# Nanobody variants against a Roseibacillus persicicus phosphatase

Target, a phosphatase from Roseibacillus persicicus: MKAPITNCYIVEPGKLIAGEYPRDLEEESSQKKIDSLLAAGVSLFLDLTEEGEGRNPLLPYTHLIREATHQRLPIPDVSTPRNQAEAARILDVIDGAIAKDETVYVHCWGGIGRTGTIVGCWLARHHGGGSAGYTRLQQIWKTCPKSATRDSPETAAQRQFVKDWPAGQ

Starting nanobody (both chains numbered sequentially): QVQLQESGGGLVQAGGSLRLSCAASGTSFNVIADGWYRQAPGKQREWVAGILSRGKAYYADFVKGRFTISRDNAKNTVFLQMNSLKPEDTAVYYCNRKLRAGVGGSTPWGKGTQVTVSS

Predicted structure:
């Protein structure tokens, strides 16, 4: 397996990893997941979930990340960012961290919809626009086990948001 | 601030062993993890193993107990002991040190060390 935990994928080695919410219900197994990401060099956990998201709030993981940092930049579930400017700010946080030689783990709940949207836009920014970025995302997504049963991004609107992304933005 | 030099690669027959070294210069404070990565021709660089600042080690599934990462803090050196080597382990191996967010300095990739496993 190329990735540090199940249901994540390497977007750019040493720079950007993407995947699902990095814990489960149990503290010990959650600590093992977080430690695997830390051992792979993650220094910033970029959290696309909303605070209090869902019927039952997601269990926090920030007490498990030791020396790394957590930053929440929320996107409503099953949605695109509000507009391209909102998404660009998220991409700027990723690129700012990478410029400081950090490794970013970007995630939402499932690592599919919101995460795929941001990863797709990031690839579009760096690889010649939305069409190229989307194609590249599909290649990388195949390395995540969830790709056997799910498409990323999750919704047609999210996929179109990526395809519409201008190069360099 | 941190510079890394990989060594210890070479040509070895399948089933053999190699010990890679990664000499770090610069700060050893605020380290999150040290890691080993590898890249075969035409493939993406992939994570092999990592060791946390507190010493706990983690491995990619393909390692299957054949490799051991360790660190000698007195020498500021990270090792990868590779046993039961297979031809598919042939790659350039790189080490990398990750510092806590907000700490200055760069941890660029080094030149790596070539491991070639013959059948």
């Amino acid at each position: 397996m190329k990735a540090p935990i199940t249901n994540c994928y390497i977007v750019e080695p040493g720079k950007l990893i993407a995947g699902e919410y990095p814990r489960d219900l149990e503290e010990e197994s959650s600590q093992k997941k977080i430690d695997s990401l830390l051992a792979a060099g993650v220094s910033l956990f970029l959290d696309l979930t909303e605070e209090g998201e869902g019927r039952n709030p997601l269990l926090p993981y920030t007490h498990l990340i030791r020396e790394a940092t957590h930053q929440r930049l929320p996107i409503p579930d099953v949605s695109t960012p509000r507009n391209q400017a909102e998404a660009a700010r998220i991409l700027d946080v990723i690129d700012g961290a990478i410029a400081k030689d950090e490794t970013v783990y970007v995630h939402c709940w499932g690592g599919i919809g919101r995460t795929g949207t941001i990863v797709g836009c990031w690839l579009a920014r760096h690889h010649g626009g939305g069409s190229a970025g989307y194609t590249r995302l599909q290649q990388i997504w195949k390395t995540c086990p969830k790709s056997a049963t799910r498409d990323s991004p999750e919704t047609a609107a999210q996929r179109q948001f990526v395809k519409d992304w201008p190069a360099g933005q | 601030q941190v510079q890394l030099q990989e060594s210890g690669g070479g040509l070895v027959q399948a089933g053999g062993s190699l010990r890679l070294s990664c000499a770090a210069s610069g700060t050893s404070f605020n380290v999150i993890a040290d890691g080993w990565y590898r890249q075969a021709p035409g493939k993406q660089r992939e994570w092999v193993a990592g060791i946390l600042s507190r010493g706990k080690a983690y491995y990619a599934d393909f390692v299957k107990g054949r490799f051991t990462i360790s660190r000698d803090n007195a020498k500021n050196t990270v090792f990868l002991q590779m046993n039961s080597l297979k031809p598919e382990d042939t790659a350039v191996y790189y080490c990398n040190r990750k510092l806590r967010a907000g700490v200055g300095g760069s941890t660029p990739w080094g030149k790596g060390t070539q491991v070639t496993v013959s059948s």

All structures and binding outcomes described here were computed, not measured.

## 1. G50D, K98L, G102K and T107H

Together, G50D, K98L, G102K and T107H came out far behind in the prediction, with no reliable pose. In the binder's CDR3, K98 had hydrogen-bonded to target T103 and the target G14 backbone, and T107 to target D101. Leucine's side chain cannot form such bonds, and G50D put a charge near nonpolar target A39, but no single replacement could be blamed.

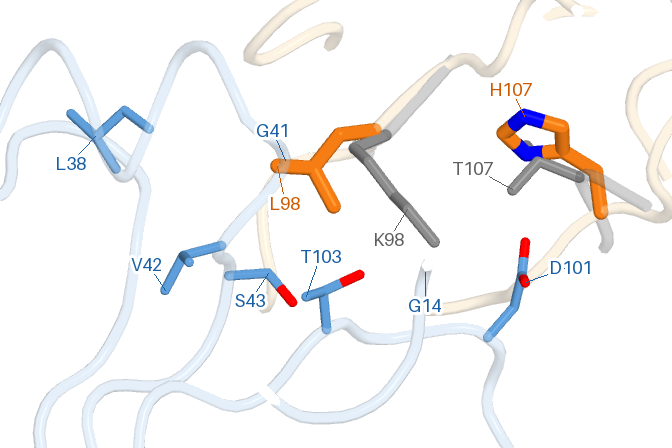
K98L and T107H near target G14, D101 and T103 in superposed designs, with old side chains gray, new ones orange and target residues blue. These views use one predicted model apiece and draw its polar contacts as dashes; some don't hold up in repeat predictions, and the text doesn't count them.

## 2. S53I

S53I, in CDR2, was expected to reduce affinity sharply. The serine had only grazed target E67, and the variant could not be placed with confidence. A branched hydrophobic group may have been a poor neighbor for that carboxylate.

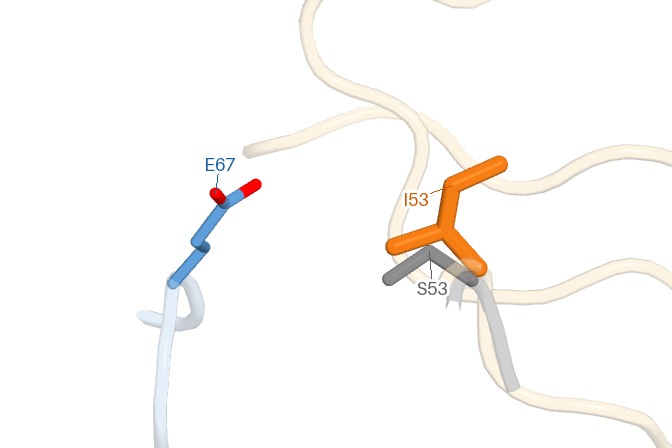
S53I beside target E67.

## 3. K98R

With K98R, the binder fell behind in the prediction and its placement became uncertain. The lysine had rested against target G41 while bonding to target G14 and T103. Arginine kept the charge, so its broader tip may have been the difficulty.

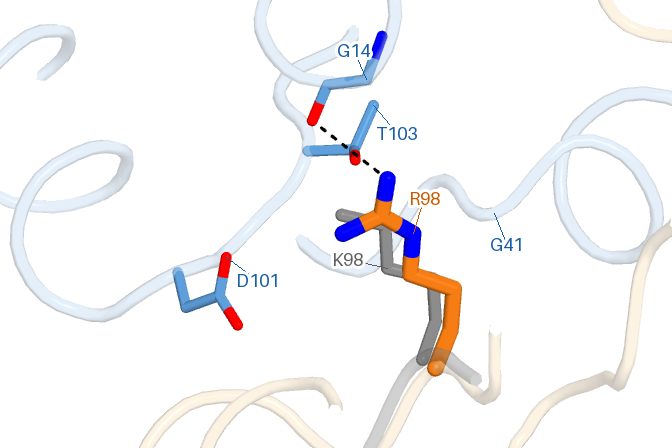
K98R with target G14, G41, D101 and T103.

## 4. V103G

The CDR3 replacement V103G was expected to reduce affinity. No dependable pose emerged, but the valine had made no lasting contact with the target, so the contacts offered no explanation.

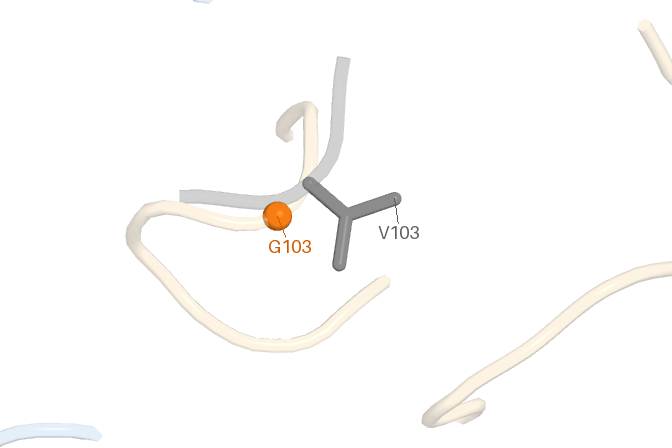
V103G, with no target residue near enough to draw.

## 5. L52F and G102P

Pairing L52F with G102P put the variant far behind in the prediction, without a settled pose. L52 in CDR2 had lain against target helix residues D35, L38 and A39, while binder G102 skimmed target E102. An aromatic ring may have crowded the helix, or proline may have constrained CDR3.

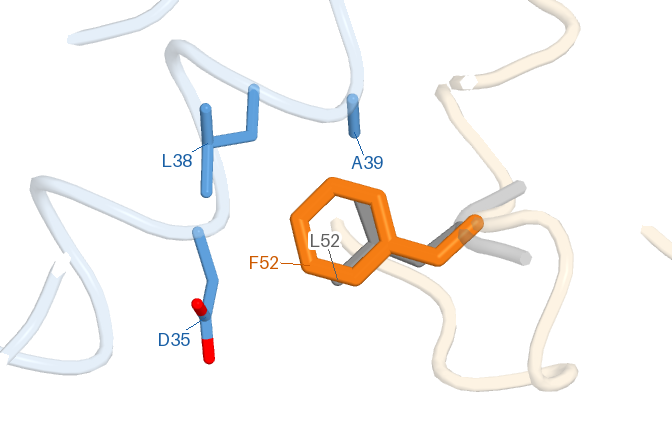
L52F with target D35, L38 and A39.

## 6. R54K and A101L

R54K and A101L together were expected to reduce affinity greatly, and their pose was unresolved. R54 in CDR2 had sat near the like-charged target R66, a repulsion that lysine would not remove. A101 in CDR3 had brushed target S43, T69 and E102, a polar patch that may not have suited leucine.

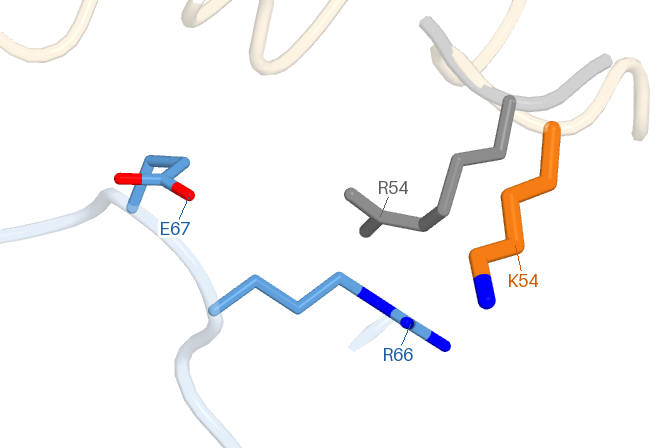
R54K beside target R66 and E67.

## 7. L99E

L99E, in CDR3, came out behind in the prediction. The leucine had made only glancing contact with target S43, and the variant had no trustworthy pose. Added negative charge may have been unwelcome near this acidic part of the target.

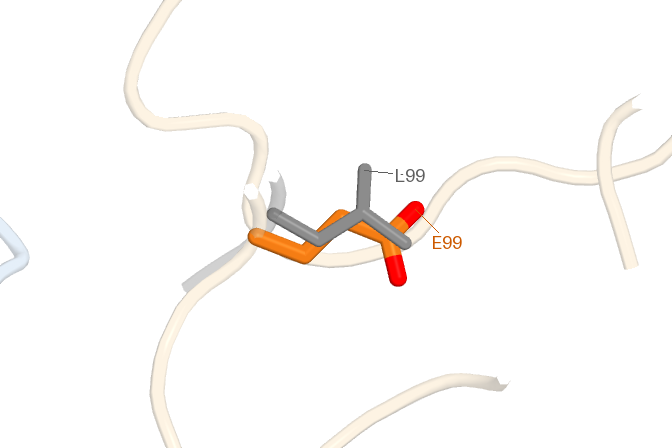
L99E, with no target residue within drawing range.

## 8. I32L, A101R, V103G and G105A

The combination of I32L, A101R, V103G and G105A came out ahead in the prediction and became the parent sequence. Where the alanine had hardly reached, binder R101 packed against target T69 and E102 and formed a salt bridge with the latter. In CDR1, L32 kept the isoleucine's contacts with target L38, S43 and E67, exchanging target A68 for G41. Binder G103 and A105 made no stable contacts, while R54 gained a salt bridge to target D35.

The new charge pairs were a plausible cause, though no replacement was isolated as the source. V103G was carried forward despite its predicted cost on its own.

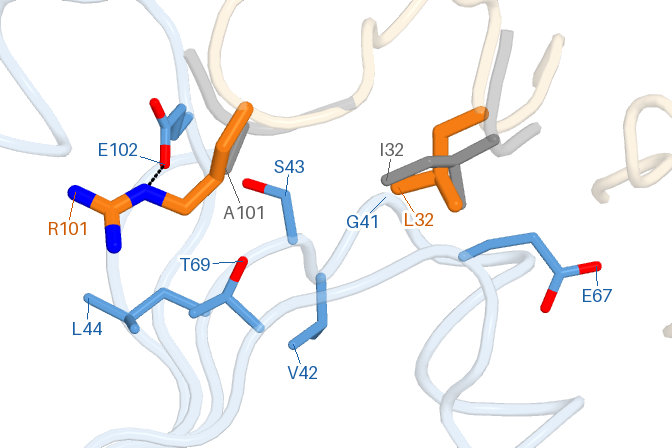
I32L and A101R with target G41, S43, E67, T69 and E102.

## 9. L32F, G50W, R54H and T107N

A large drop in affinity was expected from L32F, G50W, R54H and T107N, which left no credible pose. Binder R54 had formed salt bridges with target D35 and E67, which mostly neutral histidine would struggle to maintain. Aromatic rings might also have overfilled the space at binder L32, against target G41 and S43, or at G50, near target A39. Binder T107 had bonded to target D101 through its backbone.

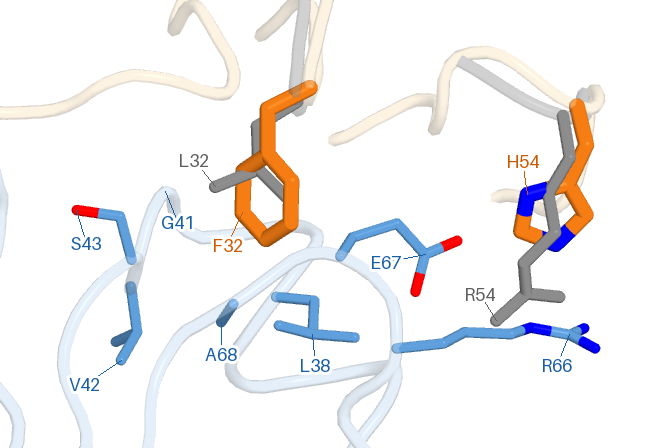
L32F and R54H near target L38, G41, S43, R66 and E67 in superposed designs.

## 10. N30G and T107S

N30G with T107S was expected to enhance affinity, and both entered the parent sequence. CDR1 position 30 had no persistent target contact before or after, and S107 lacked the threonine's backbone bond to target D101. Elsewhere, binder R100 gained a salt bridge to target E67 and framework W109 settled against target P13, while binder E46 left target M1. Any benefit therefore seemed indirect.

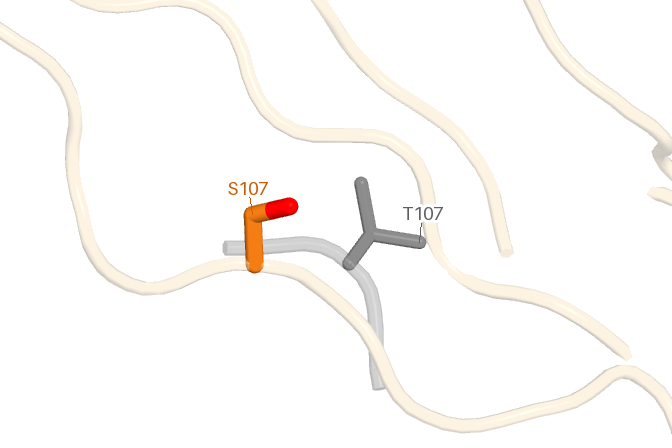
T107S in superposed designs, with no target residue close enough to draw.

## 11. K98R

On the updated parent sequence, K98R came out far behind in the prediction. Arginine preserved the hydrogen bonds to target G14 and T103 and the packing on target G14 and G41, but lost a salt bridge that lysine had by then formed with target D101. Together with variant 3, this suggested that the site needed lysine's shape as well as its charge.

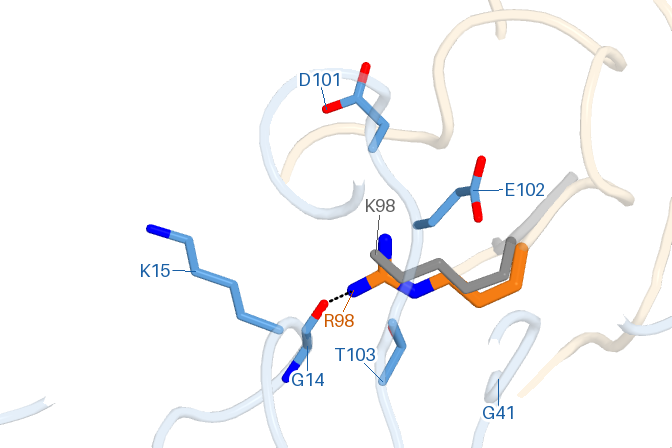
K98R among target G14, G41, D101 and T103.

## 12. L32S and A33I

The CDR1 replacements L32S and A33I were expected to reduce affinity substantially, and no firm pose was found. Serine may have been too short to reproduce leucine's packing on target G41 and S43. Isoleucine may have been too bulky where binder A33 had met target A39.

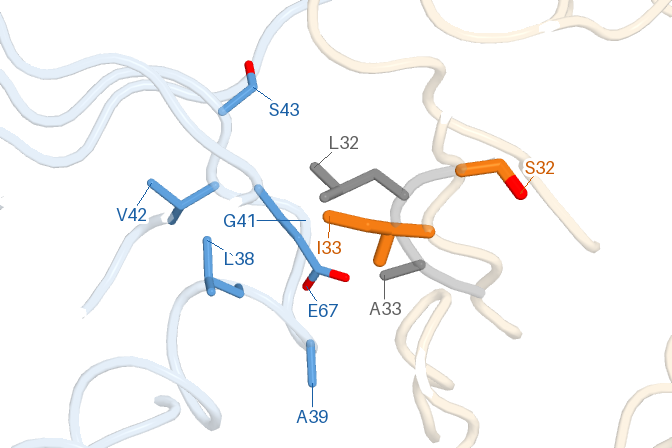
L32S and A33I near target A39, G41 and S43.

## 13. S106A

S106A, in CDR3, moved ahead in the prediction and was kept in the parent sequence. The serine had packed on and hydrogen-bonded to target D101, whereas the alanine made a backbone-to-backbone hydrogen bond with target A99. Binder S107 took over the bonding to target D101, suggesting that removing the hydroxyl let the loop settle differently. Framework Q44 shifted from target I10 to M1, and binder R100 lost its salt bridge to target E67.

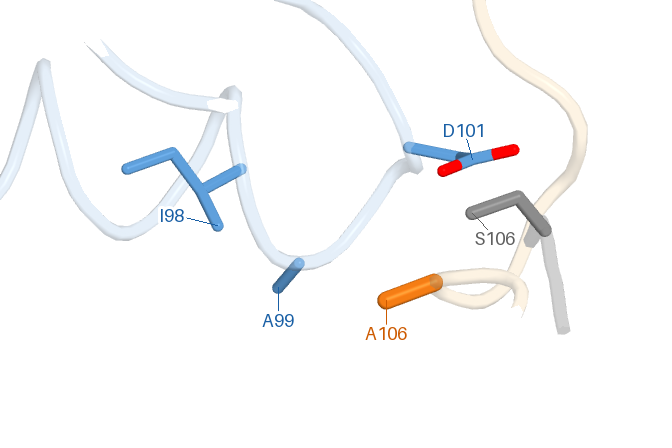
S106A with target I98, A99 and D101 in superposed designs.

## 14. R54S and A106Y

R54S plus A106Y landed far behind in the prediction. Binder S54 lost the arginine's salt bridges to target D35 and E67, and Y106 merely brushed target D101 instead of bonding to the target A99 backbone. Either loss could have mattered. Among other shifts, binder R100 regained its salt bridge to target E67, which evidently did not compensate.

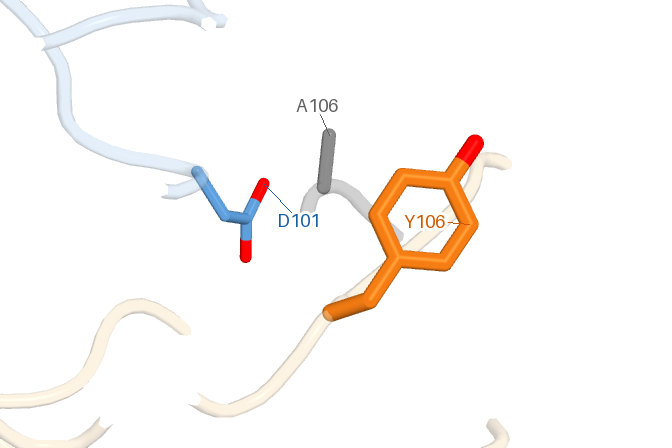
A106Y beside target D101 in superposed designs.

## 15. I51L, S53D, R97N and R100H

Combining I51L, S53D, R97N and R100H was expected to reduce affinity markedly and gave no convincing pose. The original residues had touched the target only lightly: I51 at target A39, S53 and R100 around target E67, and R97 at target D101. Removing arginines and adding an aspartate may have weakened the attraction to this acidic surface.

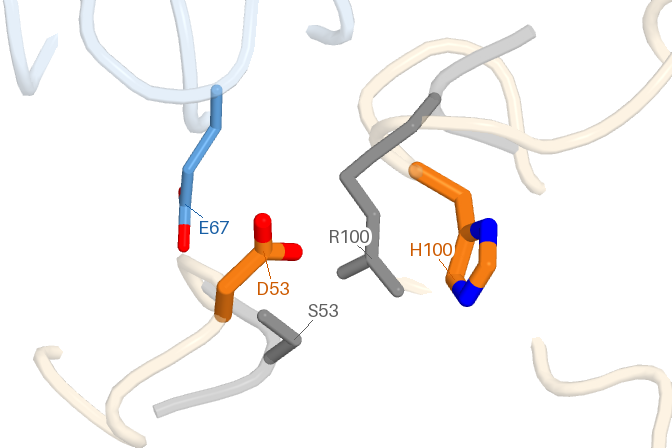
S53D and R100H near target E67 in superposed designs.

## Final design and what the target favored

Variant 13 was the best overall, far ahead of the starting nanobody in the prediction and with a confidently modelled interface. It carried N30G, I32L, A101R, V103G, G105A, S106A and T107S.

Final sequence: QVQLQESGGGLVQAGGSLRLSCAASGTSFGVLADGWYRQAPGKQREWVAGILSRGKAYYADFVKGRFTISRDNAKNTVFLQMNSLKPEDTAVYYCNRKLRRGGGAASPWGKGTQVTVSS

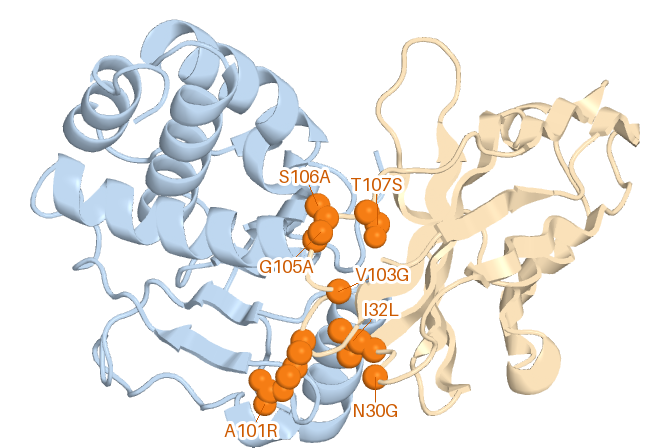
The final complex, with the target pale blue, the binder pale orange and side chains that differ from the start as orange spheres.

The predictions favored modest nonpolar side chains along the target's D35–A40 helix and the following loop, supplied by binder L32, A33 and L52. Aromatic binder residues Y37, W47 and Y58 also met this helix, and W109 lay on target P13, though none of these was varied.

Positive charge was favored at specific sites. Binder K98 linked target G14, D101 and T103, and R54 bridged target D35 and E67. Small CDR3 residues accompanied close backbone contact: binder G103 bonded to target K100, A106 to target A99, and S107 to target D101.

The predictions argued most directly against arginine at binder position 98, isoleucine at 53 and glutamate at 99. Evidence from combined replacements also disfavored bulk at positions 33, 50, 52 and 106, a much larger or smaller residue at 32, and the loss of arginines facing the target's acidic residues.